An isoleucine on one strand of the target, a DUF1934 domain-containing protein from Eubacteriales, lies where a helix and a strand of an 88-residue minibinder meet. Every structure and every effect on binding described here comes from computation, not experiment.

Target: MNLDTRNITLKITASQYRNGEKAPEKIELITEGTMLKKGDLVYLSYDETEFSGIEGCKTCLILDENSVHMQRIGNDELIGTQIAFQEGLRYDGLYETPHGAIEMEVLTHKLKNDFDSEGRGEIDIDYRISLKGLSEGRSHLNIRVM

Starting binder: SSKFKNSRGAAIFMALFEIFGFPPVKSLEEWDKLLDALAENPESPKFMQLLIDFEANSKDPNIRAMAKMLRMYDVKRKGNTITLTRKQ

The two are predicted to dock like this:
Amino acid sequence: MNLDTRNITLKITASQYRNGEKAPEKIELITEGTMLKKGDLVYLSYDETEFSGIEGCKTCLILDENSVHMQRIGNDELIGTQIAFQEGLRYDGLYETPHGAIEMEVLTHKLKNDFDSEGRGEIDIDYRISLKGLSEGRSHLNIRVM
Amino acid sequence: SSKFKNSRGAAIFMALFEIFGFPPVKSLEEWDKLLDALAENPESPKFMQLLIDFEANSKDPNIRAMAKMLRMYDVKRKGNTITLTRKQ
């Protein structure tokens, strides 16, 4: 399972567009993580925080040629929402809150995977995301192994 | 509110959610303060003091965790881009 896991530096850029605005709001994250290549899949993981005594909270990205699966895990438990990205896919999920579940919808317009055989490269995802009652709009996610 | 839905703070929230998957918070007031401060000027001493205050004093464990997490990063702002770089 952890055979050939290696330490990497990740640069992840999320761009969120507002309705009526041309320029997006951007968050760039530069952090340390791990990579494991297993067959045709690439597993990326990065540590994010400790939540309420939960150690080792991580985002795990499962990459293949045509798709990205995003999961958030703390203490071996799913502690958030998973999202699937694949060109043309409409993914429907729930974002659980203390104030109730919020419907989440992700519509992937484009997915471009440029990872090489050495695990270098990047992925670009262009999509629309909606969390009903909170926000919706066009988004772009770039995931780069440095 | 509809004003929040298309606000700059909401867009920053969505970008953070897409990267970190923040767990749901109980205190919407503290959450709004944090997002507004991040949107306004994350390099200011005011923002850093807010993170310190929230990590130490918030009764919402997820607000404390988010404040702790953000303090793990050097935060820079250039135009519409906020860059979080993991501290050594």

That isoleucine is target I27. Each mutant changes the binder and is compared with the template, the best design so far.

## Positions 19 and 84

Binder I19 rests on target A14, I27 and L29, and binder L84 shares the last two. Would I19->R/L84->F hold the target more firmly?

No, the predicted hold is far weaker. R19 moves to target M70 and L141, and neither new residue packs against target L29. A charge among hydrophobic side chains is a likely cost, though F84 may contribute.

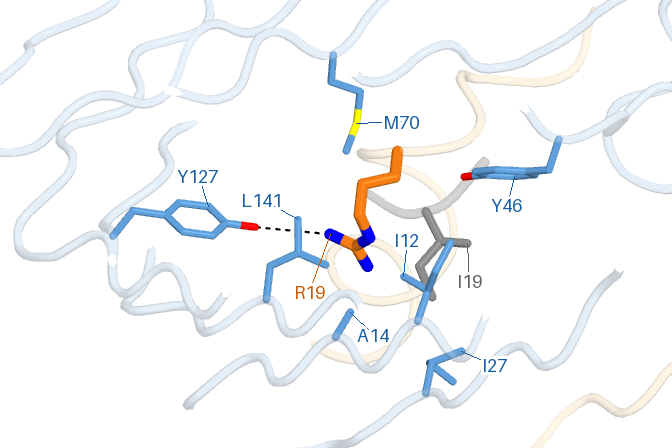
I19->R near target A14, I27, M70 and L141, with the old side chain gray, the new one orange and target residues blue. In every panel, a dashed line is a polar contact in that particular model; the text counts only contacts that most of the models share.

## Positions 5, 7 and 16

Binder K5 lies against target G133 and L134, S7 grazes target R18, and L16 meets target I27. Is K5->Y/S7->T/L16->M stronger, weaker or unchanged?

Predicted binding is about unchanged, and the template stays. Y5 only brushes target L134 and T7 remains peripheral. M16 still covers target I27, plausibly because methionine is similarly hydrophobic.

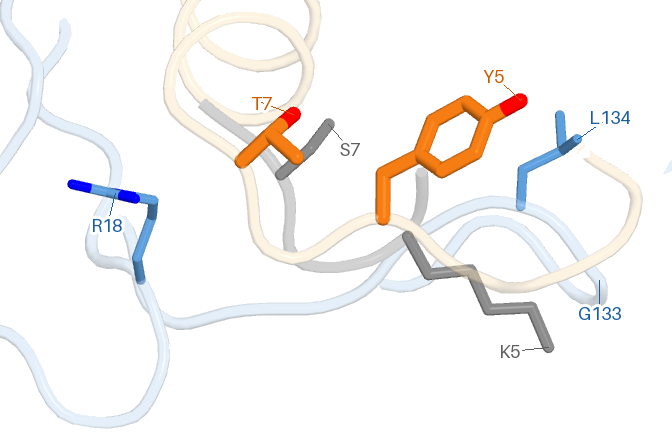
K5->Y and S7->T beside target R18, G133 and L134.

## Positions 4 and 77

Binder F4 leans on target L134, while R77 has no stable partner. Does F4->L/R77->Q stick better?

No, modelled binding stays roughly level, so neither change is kept. L4 hardly reaches target L134 and Q77 makes no lasting contact, suggesting that this loop's aromatic ring is dispensable.

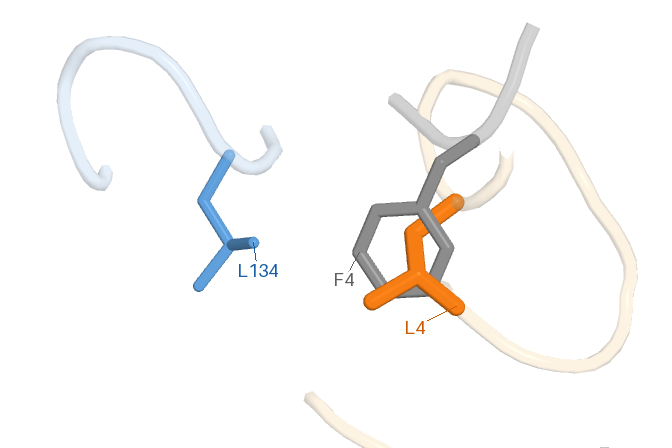
F4->L beside target L134.

## Positions 12 and 84

Binder I12 touches target E25. Binder L84 covers target I27 and L29, its backbone pairing with target E28 and I30. Is I12->K/L84->V worse than the template?

Yes, it is predicted to be far worse. K12 meets target E25 without forming a salt bridge. V84 loses target L29 and the bond to I30, so valine may be too short here.

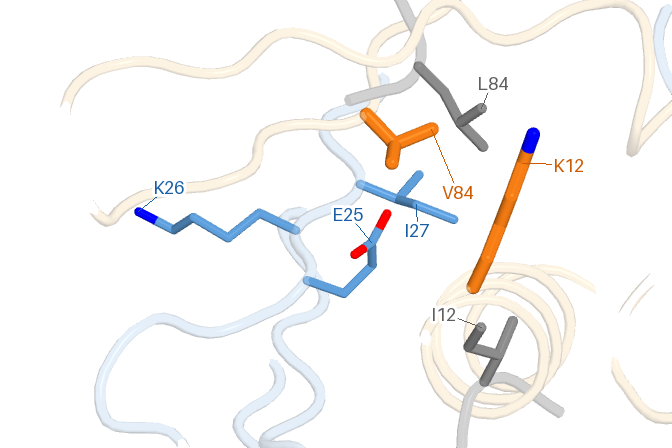
L84->V and I12->K near target E25, K26 and I27, with the old binder laid onto the new pose.

## Positions 17 and 28

Binder F17 contacts target Y95, M104 and L131, and L28 skims target H99. Could you order F17->V/L28->P without fear of losing binding?

Yes, binding is expected to improve, and this mutant becomes the template. V17 touches target T81 and Y95, P28 meets target P98, and binder G21 and F22 gain backbone hydrogen bonds to target T81. The smaller valine may let that loop settle closer, but the two changes cannot be credited separately.

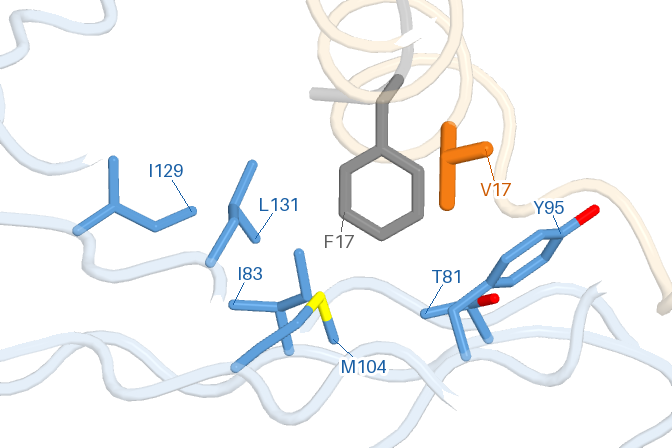
F17->V among target T81, Y95, M104 and L131.

## Positions 10 and 82

Binder A10 touches target L134, and the backbone of I82 pairs with target K26 and E28. Would A10->R/I82->V grip more tightly?

No, the computed grip is much looser. R10 gives up target L134, while V82 keeps the pairing and touches target I27. These modest shifts do not explain so large a drop.

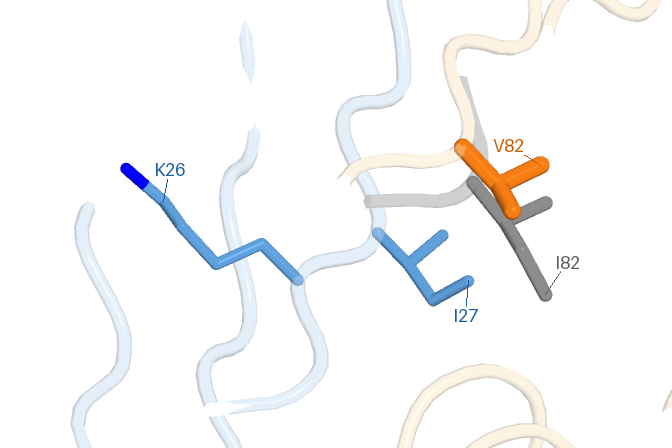
I82->V beside target K26 and I27.

## Positions 11 and 28

Binder A11 grazes target Q16, R18 and L134, and P28 sits on target P98. Does A11->R/P28->A strengthen binding, weaken it or leave it alone?

The prediction is little change, and the template stands. R11 forms a salt bridge with target E21 but approaches the positive target R18, so the effects may cancel. A28 scarcely reaches target P98.

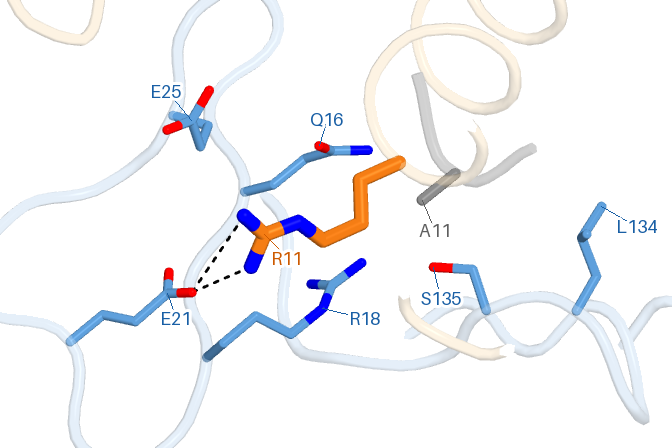
A11->R near target Q16, R18 and E21.

## Positions 20 and 28

Binder F20 lies against target L29 and D47, and P28 against target P98. Does F20->Y/P28->S improve binding?

No, predicted binding falls sharply. Y20 shifts to target E48, and S28 has no steady contact. Since alanine was tolerated at 28 in the previous mutant, suspicion leans toward the tyrosine, whose hydroxyl may not suit the space by target L29.

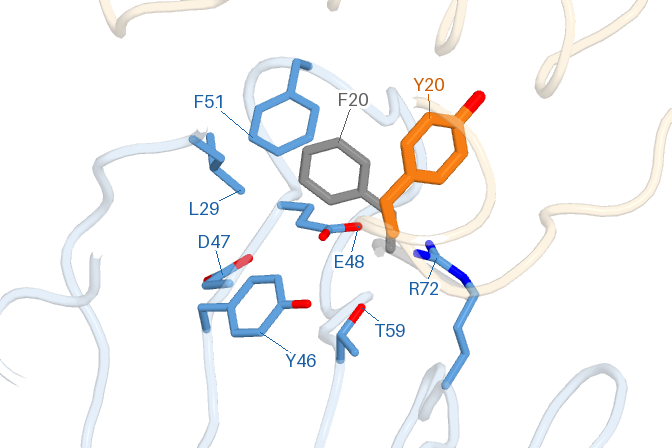
F20->Y among target L29, D47, E48 and R72.

## Positions 43, 61 and 77

Binder E43 and R77 have no lasting target contacts, and P61 just brushes target S52. Does E43->Y/P61->E/R77->E fall short of the template?

No, it is predicted to bind better and becomes the new template. Y43 and E77 remain out of steady contact, and E61 only skims target F51 and S52. Elsewhere, binder K5 settles on target G133 and L134, and binder K68 bonds to the backbone of target E50. The changed residues' own contacts do not explain the gain.

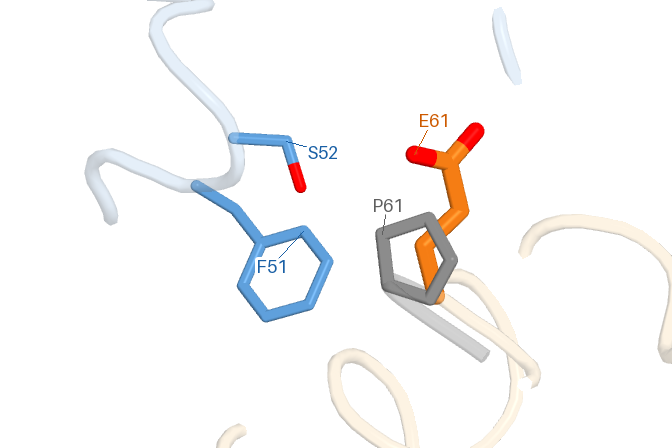
P61->E near target F51 and S52.

## Positions 8, 13 and 82

Binder R8 forms a salt bridge with target E25, F13 touches target Y95, and I82 sits on target I27. Is R8->E/F13->H/I82->N a safe order?

No, binding is expected to drop steeply, and the complex cannot be modelled with confidence. Charge repulsion from target E25 and the loss of hydrophobic side chains are both plausible causes.

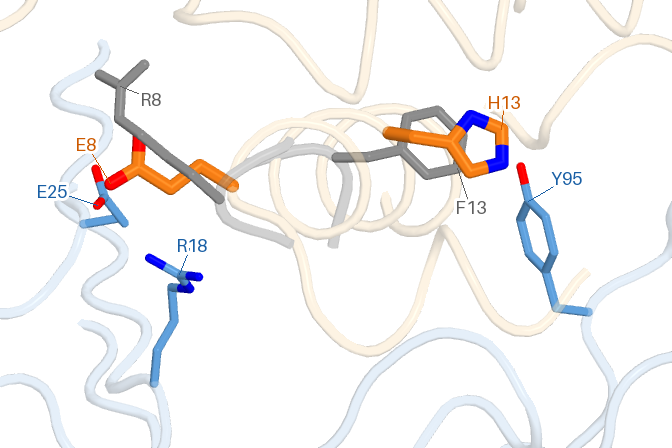
R8->E and F13->H near target R18, E25 and Y95, with the mutant laid onto the earlier design's pose.

## Positions 7, 25 and 32

Binder S7 grazes target R18, V25 grazes target T97 and P98, and D32 hydrogen-bonds to target H99. Would S7->A/V25->L/D32->Y hold on better?

No, the modelled hold is much weaker. A7 has no stable contact, L25 stays marginal, and Y32 loses the bond to target H99. That loss may matter, as may binder K5 slipping off target G133 and L134.

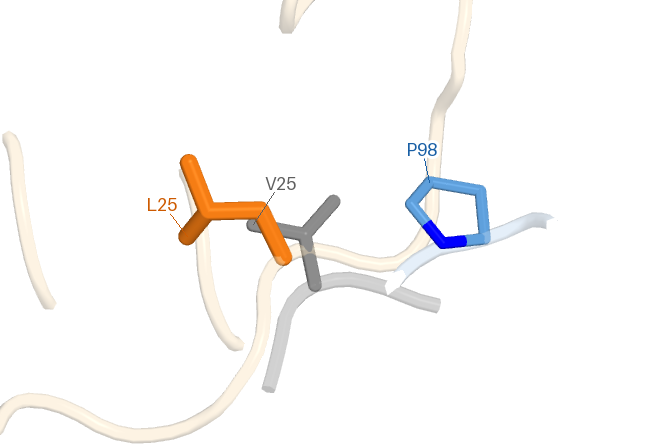
V25->L beside target P98.

## Positions 84 and 86

Binder L84 covers target I27 and L29, while R86 touches target T31 and pairs with the backbone of target I30. Is L84->Q/R86->T stronger, weaker or the same?

It is predicted to be far weaker, with no reliable placement on the target. Polar glutamine probably suits this hydrophobic patch poorly, although T86 could share the blame.

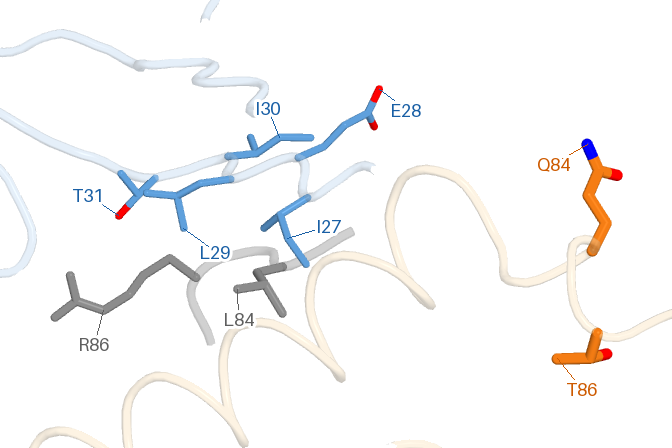
L84->Q and R86->T along target I27 to T31, with the mutant laid onto the earlier design's pose.

## Positions 26 and 72

Binder K26 skims target P98, and M72 rests on target T49. Does K26->M/M72->E make the binder stick better?

No, computed binding is much worse. M26 remains marginal and E72 loses contact. Target D47, E48 and E50 make this loop acidic, so it may repel a glutamate.

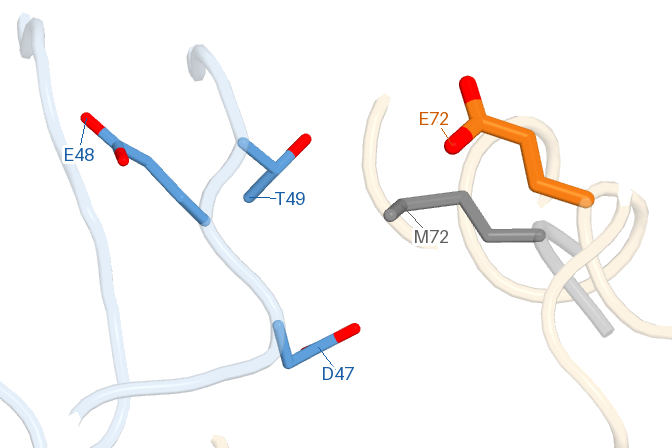
M72->E near target D47, E48 and T49.

## Positions 5, 8 and 10

Binder K5 lies on target G133 and L134, R8 pairs its charge with target E25, and A10 lightly touches target L134 and S135. Is K5->E/R8->H/A10->M worse than the template?

Yes, it is predicted to be worse. M10 packs against target L134, but E5 loosens and H8 offers target E25 only a hydrogen bond in place of the salt bridge. The lost charge attraction may contribute.

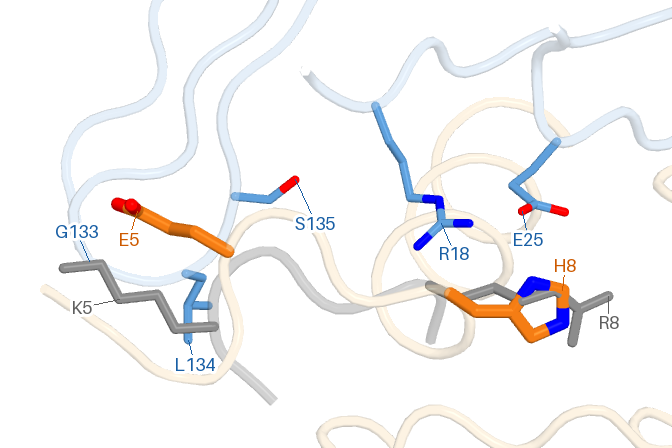
R8->H and K5->E near target E25, G133 and L134.

## Positions 69 and 73

Binder M69 contacts target D47 and R72. Binder Y73 rests on target L29 and hydrogen-bonds to target T31 and D47. Can you order M69->D/Y73->T without risking binding?

No, a large loss is expected. D69 merely grazes target T49, and T73 loses contact. Threonine probably lacks the reach, and aspartate adds negative charge near the acidic loop.

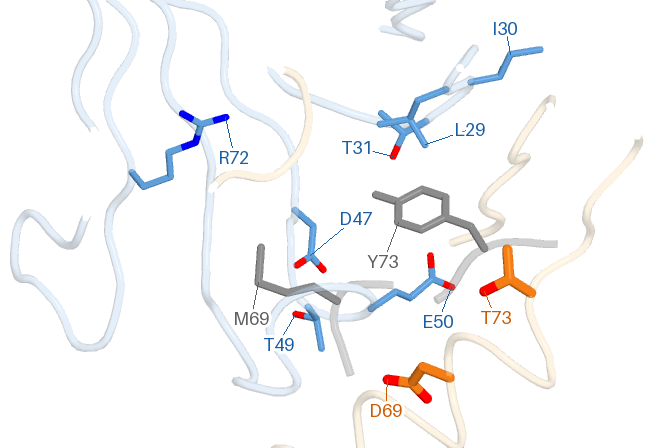
Y73->T and M69->D near target L29, T31, D47 and R72.

## Positions 20 and 64

Binder F20 meets target L29 and D47, and R64 brushes target S52. Would F20->I/R64->S bind more firmly?

No, the prediction is far weaker binding. I20 loses that packing, its backbone bonding to target R72 instead of T59, and S64 has no steady partner. Together with the tyrosine mutant, this suggests a preference for phenylalanine at 20.

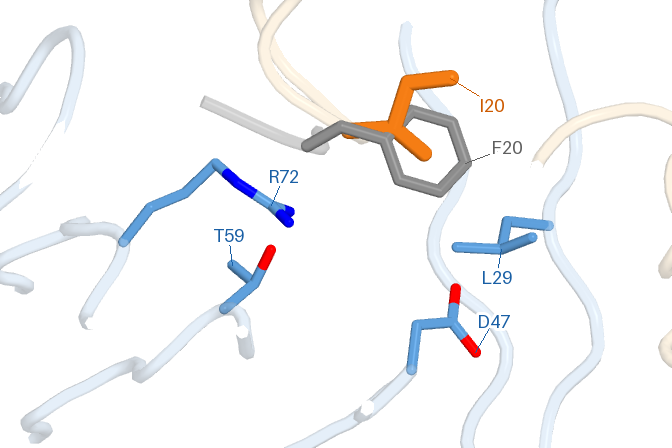
F20->I among target L29, D47, T59 and R72.

## Positions 4, 15 and 25

Binder F4 touches target L134, A15 sits against target Q16 and I27, and V25 grazes target T97 and P98. Is F4->R/A15->V/V25->E a gain, a loss or neither?

It is a large predicted loss. R4 loses contact, V15 meets target A14 and I27, and E25 of the binder touches target P98. Valine at 15 may crowd the helix outward, since binder V17 and G21 lose their contacts with target T81.

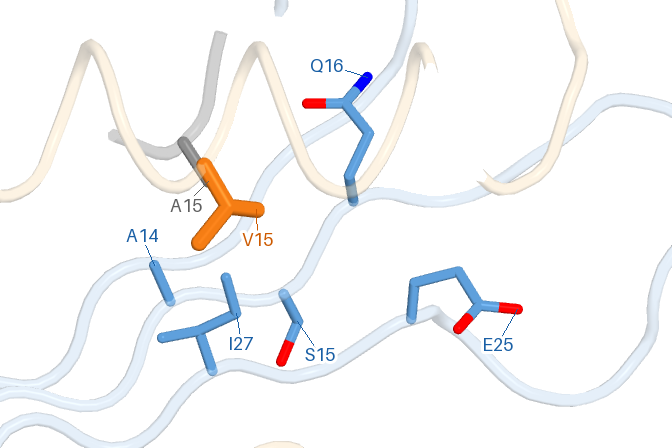
A15->V beside target A14, Q16 and I27.

## Positions 6, 22 and 82

Through their backbones, binder N6 bonds to target R18 and L134, F22 to target T81, and I82 to target K26 and E28. Does N6->L/F22->L/I82->Q bind better?

No, modelled binding is far poorer. L6 loses the bond to target L134, but L22 and Q82 keep theirs. The contacts explain little, though glutamine may be too polar beside target I27.

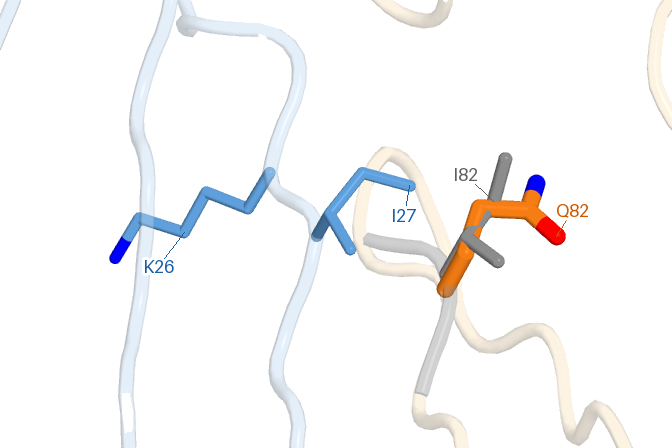
I82->Q beside target K26 and I27.

## Positions 21, 64 and 82

Binder G21 pairs with the backbone of target T81, R64 skims target S52, and I82 touches target I27. Is G21->Y/R64->D/I82->T worse than the template?

Yes, predicted binding is worse. Y21 trades the pairing for contacts with target E48, R72 and I79, D64 loses touch, and T82 keeps its partners. The close backbone approach may need glycine.

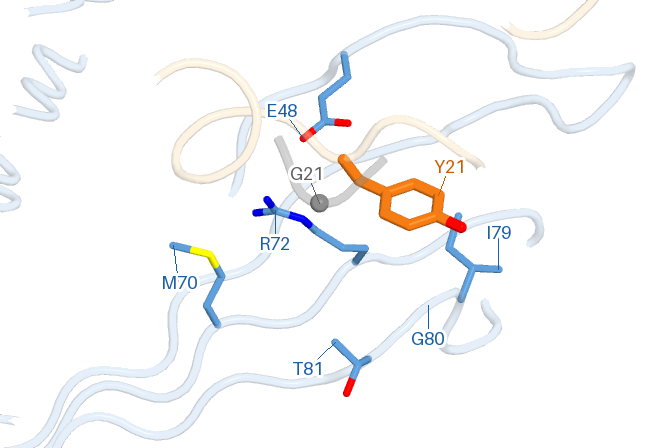
G21->Y among target E48, R72, I79 and T81.

## What this target wants

The best design carries F17->V/L28->P/E43->Y/P61->E/R77->E. It is predicted to bind far better than the starting binder, with a confidently modelled interface.

Final binder: SSKFKNSRGAAIFMALVEIFGFPPVKSPEEWDKLLDALAENPYSPKFMQLLIDFEANSKDENIRAMAKMLRMYDVKEKGNTITLTRKQ

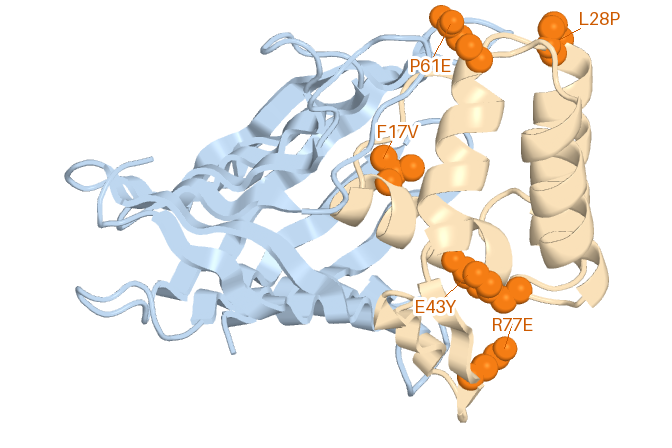
The final complex, with the target pale blue, the binder pale orange and side chains that differ from the start as orange spheres.

Because every mutant combines changes, preferences at single positions are inferences. The predictions favor a binder strand, residues 80 to 86, paired with target K26, E28 and I30, and hydrophobic cover for target I27 and L29 from binder I19, F20, I82 and L84. They also favor a small A15, and V17 with G21 near target T81. Around this core, they favor a positive R8 facing target E25, a Y73 that reaches target T31 and D47, methionines at 69 and 72, and D32 bonding to target H99.

The predictions argue against charged or polar side chains on the hydrophobic patch, resizing binder 20 or 84, adding bulk at 15 or 21, and placing acidic residues near target E25 or D47.